# Fitting a minibinder to a histidine kinase/HSP90-like ATPase domain

How do you cover a surface that is oily in one place and charged right next door? Burying hydrocarbon releases water favorably, but burying a charge is costly unless it finds a partner. That is the problem posed by this largely helical site on a histidine kinase/HSP90-like ATPase domain-containing protein from Alphaproteobacteria.

Here is our target: MMAELDVKGTMHGFQDANVLISYSGYISDQTLEGISQGIKDIFESGPTKTRKSRKVFSVFVESAQNIIFYSGRRMAIEGTRDGAGYGAIFIQTTGEDAFSVLSSTIVLADKKDDFEGRLNSLMAMSDEDIDAAYEEQLMNQITGSEKGAGLGLFEIRRQVKTLSFEFEPDGEDFMLVMRADI

And here is our starting binder, 72 residues long: MNEENLYRILRKIYFLLKFEIEFNKLEPTLETIFKVLESMDENVKIQKKAIMEAFDLSEEEFLEIILEFFKQ

Every structure and binding outcome we discuss is a computational estimate, and none has been measured. We compare each variant with the parent, meaning the best design up to that point.

## Helix 3 and the long first helix

We begin with Ile46Thr+Gln47Tyr, and the predicted verdict is an equivalent binder. In the binder's helix 3, Ile46 only grazes the target, while threonine settles against target Tyr134. Tyrosine at 47 keeps glutamine's hydrogen bonds to target Tyr134 and Glu155 and adds packing, but binder Lys25 loses its salt bridge to target Glu44. Gains and losses may cancel, and we keep the parent.

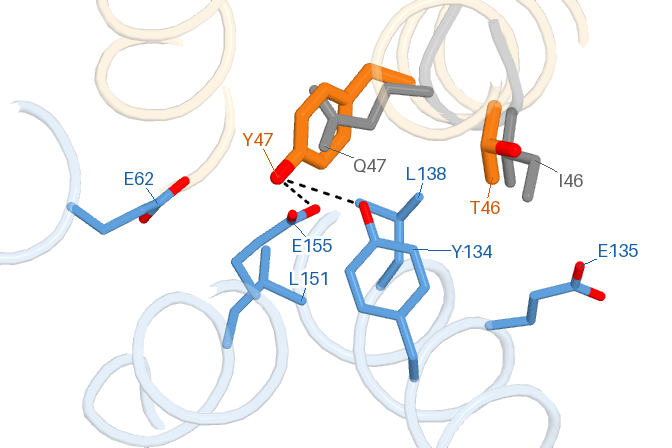
Gln47Tyr and Ile46Thr near target Tyr134, Leu138 and Glu155, with old side chains in gray, new ones in orange and target residues in blue. These views use one predicted model apiece and draw its polar contacts as dashes; some don't hold up in repeat predictions, and the text doesn't count them.

In models of the complex, Lys12Pro+Phe23Val is predicted to bind less favorably than the parent. Both changes fall in helix 1. Proline gives up lysine's salt bridges to target Glu62 and Glu155, and it lacks the backbone NH that a helix uses. Valine reaches target Lys40 but loses the ring's contacts with Phe43 and Glu44. Either change could be responsible, and we keep neither.

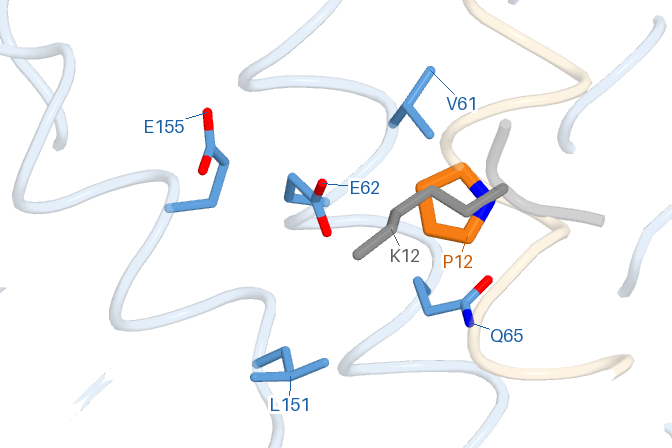
Lys12Pro beside target Glu62, Gln65 and Glu155.

For Asn5Gly+Phe23Met, predicted binding improves. Glycine surrenders asparagine's hydrogen bonds to the target backbone at Gln141 and Glu146, while binder Ile9 gains contact with Gln141. Methionine, long and flexible, keeps target Phe43 and Glu44 and adds Lys40. That wider reach may help, although we cannot separate the two changes. This variant becomes the parent.

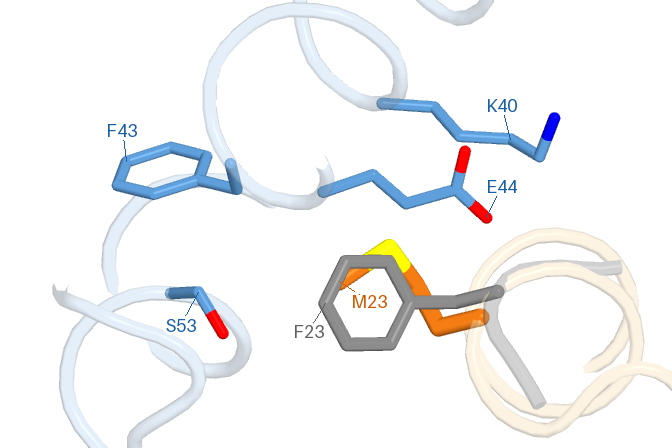
Phe23Met among target Lys40, Phe43 and Glu44.

## Around the target's Arg54 and Arg81

Ser39Asp is worth a look because it leaves predicted binding about where it was. This helix 2 residue keeps its backbone hydrogen bond to target Arg54, and the new carboxylate adds a salt bridge. Perhaps the pairing only repays the water each charge gives up. The parent stays.

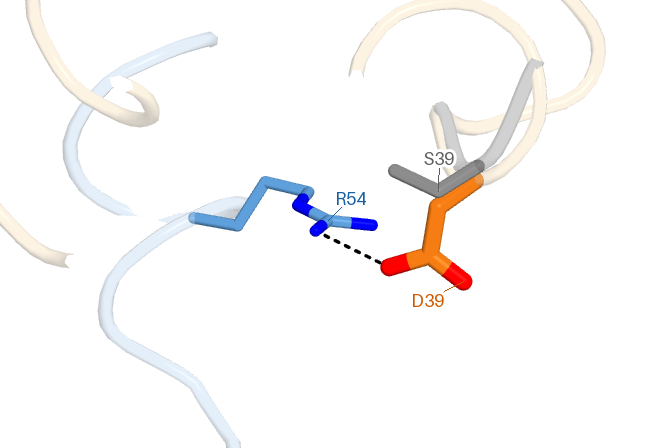
Ser39Asp next to target Arg54.

Next comes Glu20Asp+Lys35Leu, and the computed verdict is an equivalent binder. Aspartate is one carbon shorter than glutamate, yet from helix 1 it still lies against target Arg54 and pairs with its charge. Position 35, in helix 2, has no lasting target contact with either side chain. The chemistry is largely conserved, and we carry nothing forward.

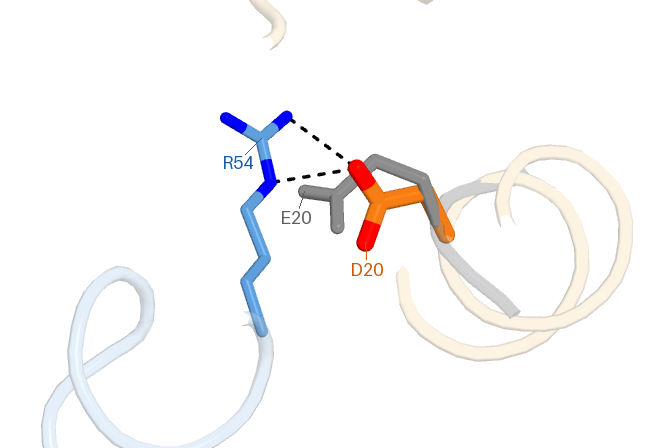
Glu20Asp next to target Arg54.

In the modelled complex, Tyr7Arg+Arg11Ser binds about as favorably as the parent. In helix 1, arginine at 7 keeps tyrosine's packing on target Arg81 and gains a salt bridge to Asp82, but it also brings two positive charges together. Serine at 11 drops the salt bridge to target Asp29 and merely brushes Gln65. We stay with the parent.

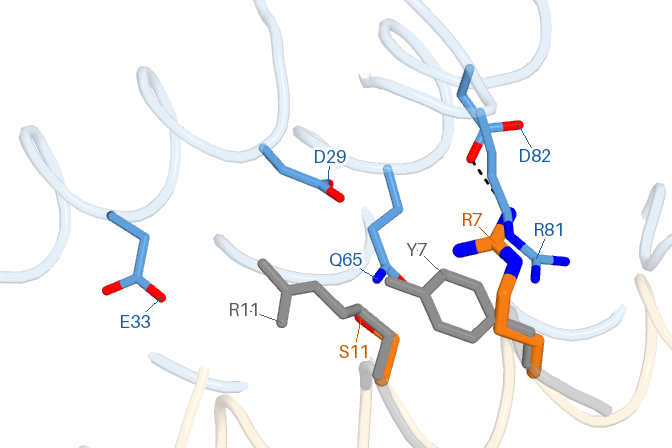
Arg11Ser and Tyr7Arg with target Asp29, Gln65, Arg81 and Asp82.

With Tyr7Arg alone, predicted binding is essentially unchanged. Again, attraction to target Asp82 comes with likely repulsion from Arg81. Comparing this with the previous variant suggests that binder Arg11's salt bridge contributes little. Tyr7 stays.

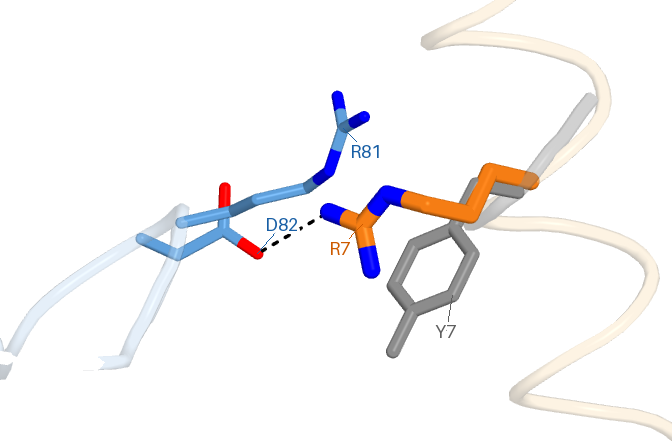
Tyr7Arg beside target Arg81 and Asp82.

## The target's Tyr134 to Ile142 stretch and nearby contacts

Ile46Lys deserves a look because it hardly moves predicted binding. Isoleucine rests on target Tyr134 and Glu135 in this parent. Lysine trades that packing for a salt bridge to Glu135 and comes near the positive Arg158. The trade seems even, so we leave it behind.

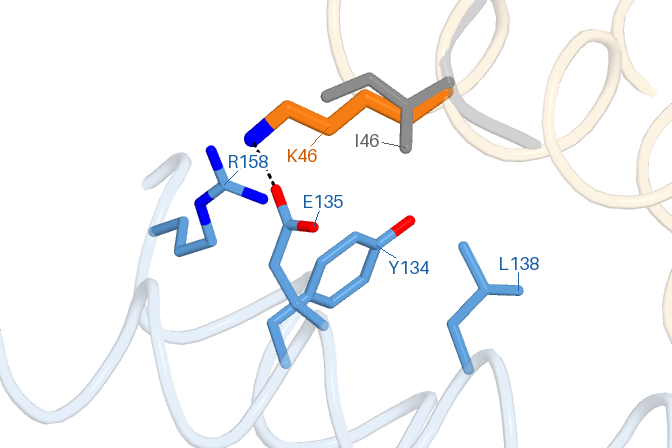
Ile46Lys near target Tyr134, Glu135 and Arg158.

Now take Leu6Ala, where the predicted verdict is an improved binder. Leucine, early in helix 1, makes no consistent target contact, and alanine only just reaches target Ile142. Binder Ser39 even loses its backbone hydrogen bond to target Arg54. The contacts don't explain the gain, though a small, helix-favoring residue might let the helix seat better. This is our new parent.

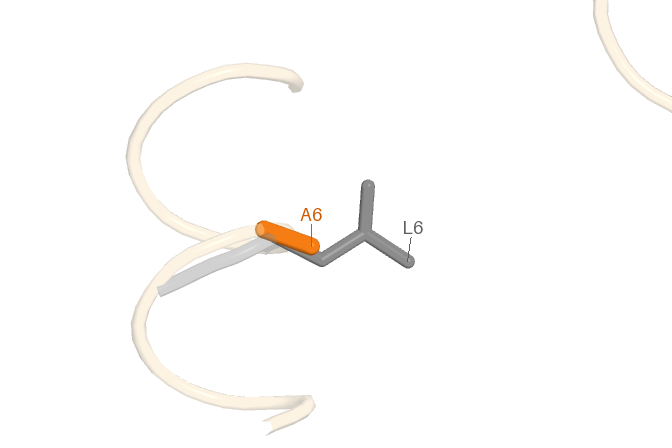
Leu6Ala, with no target residue near enough to be drawn.

Gly5Phe+Lys12Thr is predicted to bind about as well as the parent. Where glycine scarcely meets the target, phenylalanine covers Leu138, Gln141, Ile142 and Leu151. Threonine exchanges lysine's salt bridges to target Glu62 and Glu155 for a hydrogen bond to Gln65, and binder Arg8 loses its bridge to target Asp82. New hydrophobic burial may be offsetting lost charge pairs. The parent stands.

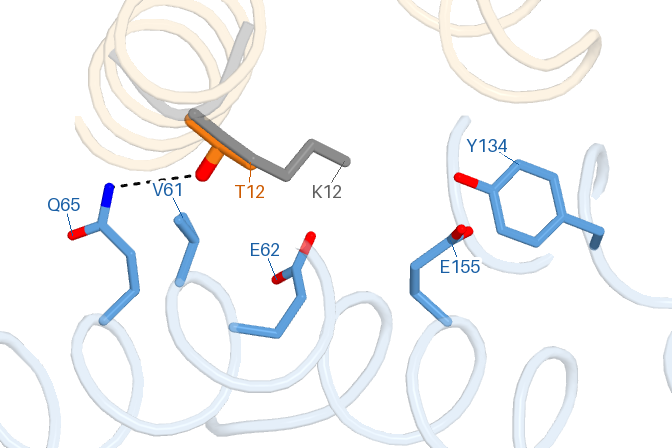
Lys12Thr near target Glu62, Gln65 and Glu155.

For Ser39Asp on this newer parent, computed binding stays much the same. Serine now has no stable target contact, and aspartate supplies a salt bridge to target Arg54. So in both backgrounds, that extra charge pair brings no clear benefit. We keep serine.

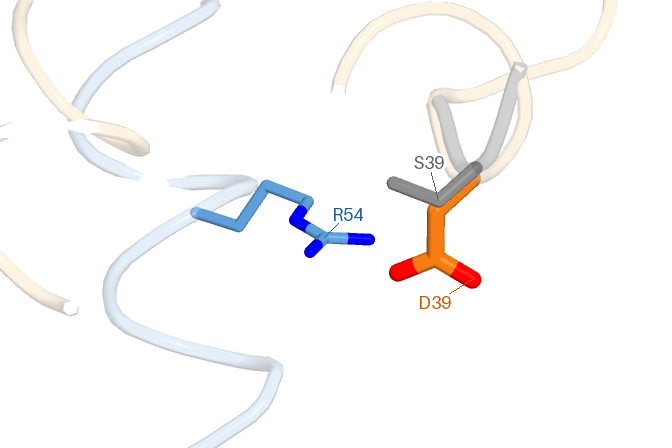
Ser39Asp facing target Arg54.

## The middle of helix 1 and the face of helix 3

Phe15Leu+Glu22Leu is worth a look because it sharply impairs predicted binding. Binder Phe15 spreads across target Asp29, Leu32, Glu33 and Val61, and leucine keeps all but Asp29. At 22, leucine still lies on target Lys40 but offers it no opposite charge. The contact changes look modest for such a drop. Losing the broad ring may matter, but we cannot isolate it, and both changes are dropped.

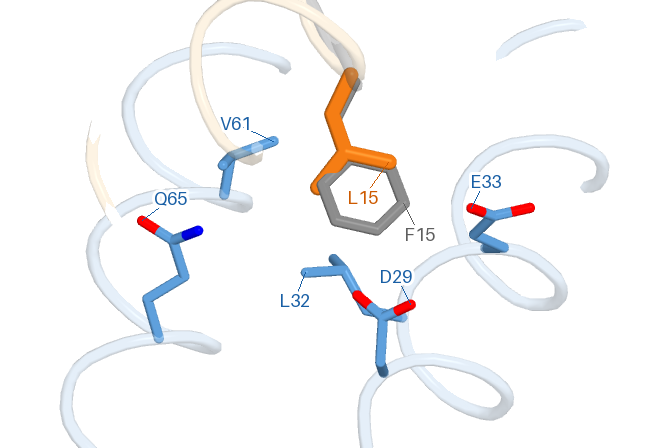
Phe15Leu among target Asp29, Leu32, Glu33 and Val61.

For Arg11Ile+Leu16Ala, the computed verdict is a severely impaired binder. Isoleucine gives up the salt bridge to target Asp29. Binder Leu16 sits against target Phe57, Ser58 and Val61, whereas alanine hardly reaches Phe57. Since serine was tolerated at 11, the vacated hydrophobic space at 16 is the likelier cause, though isoleucine may carry its own cost. We keep the parent.

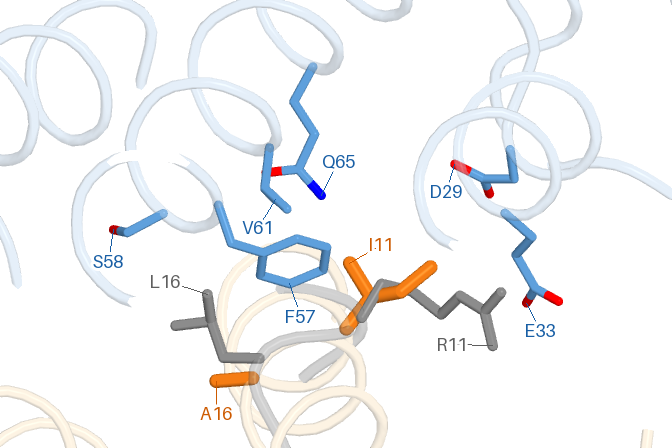
Leu16Ala and Arg11Ile with target Asp29, Phe57, Ser58 and Val61.

In complex with the target, Glu20Pro+Ala50Ser is expected to bind far less favorably than the parent. Proline still touches target Arg54 but loses the salt bridge that both glutamate and aspartate make. It may also distort helix 1, since binder Leu16 loses contact with target Phe57. In helix 3, serine keeps alanine's contact with target Leu138 but sets a hydroxyl against hydrocarbon. Both are plausible costs, and the parent remains.

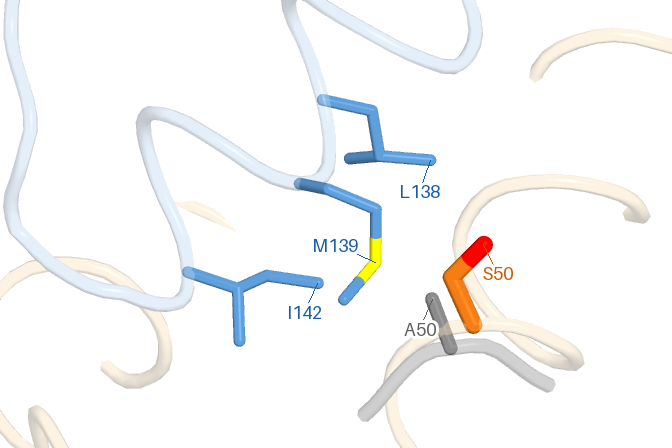
Ala50Ser near target Leu138, Met139 and Ile142.

With Ile46Arg+Gln47Ser, predicted binding improves. Arginine replaces isoleucine's glancing contacts with a salt bridge to target Glu135. Serine keeps the hydrogen bond to target Tyr134 and the packing on Leu138, but lets go of Glu155, as does binder Lys12. Meanwhile, binder Asn2 and Gly5 gain hydrogen bonds to target Gln141. Lysine at 46 made the same bridge without benefit, so the bridge alone may not explain the gain. We adopt both changes.

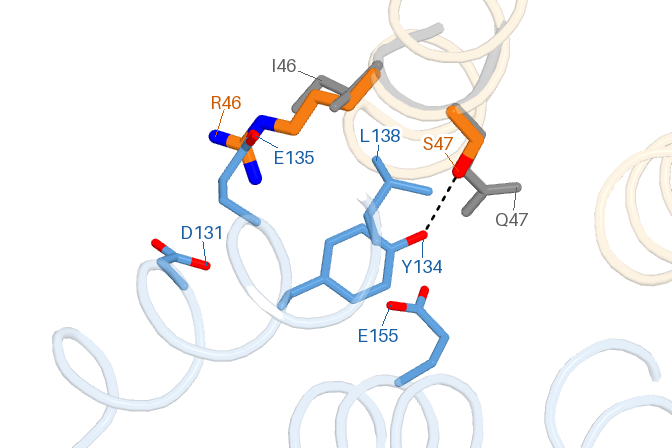
Gln47Ser and Ile46Arg near target Tyr134, Glu135, Leu138 and Glu155.

## The whole interface

That variant is our best overall, carrying Asn5Gly+Leu6Ala+Phe23Met+Ile46Arg+Gln47Ser. It is predicted to bind far better than the starting design, with a confidently modelled interface.

Here is its sequence: MNEEGAYRILRKIYFLLKFEIEMNKLEPTLETIFKVLESMDENVKRSKKAIMEAFDLSEEEFLEIILEFFKQ

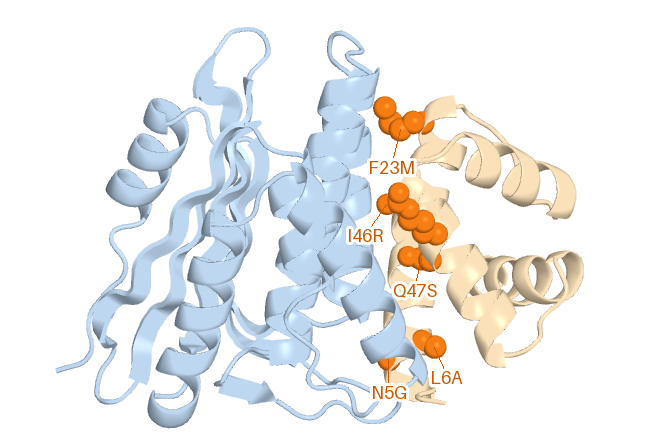
The final complex, with the target pale blue, the binder pale orange and side chains that differ from the start as orange spheres.

So what does this target want? The predictions favor an unbroken helix 1 with substantial hydrophobic side chains: Phe15 against target Leu32 and Val61, Leu16 and Phe19 against Phe57, and Met23 reaching Lys40 and Phe43. Binder Ile9 covers target Ile142 and Leu151, and nearby, the best design has small residues at 5 and 6.

Around that packing, the models retain a positive residue at 12 for target Glu62 and an acid at 20 for target Arg54. On helix 3, they favor Arg46 and Ser47 as a pair, facing target Glu135 and Tyr134, with Ala50 kept against Leu138.

Most of these assignments rest on paired changes or on contacts alone. With that caution, the predictions argue against proline in helix 1, against shrinking 15 or 16, and against assuming that one more salt bridge will strengthen binding.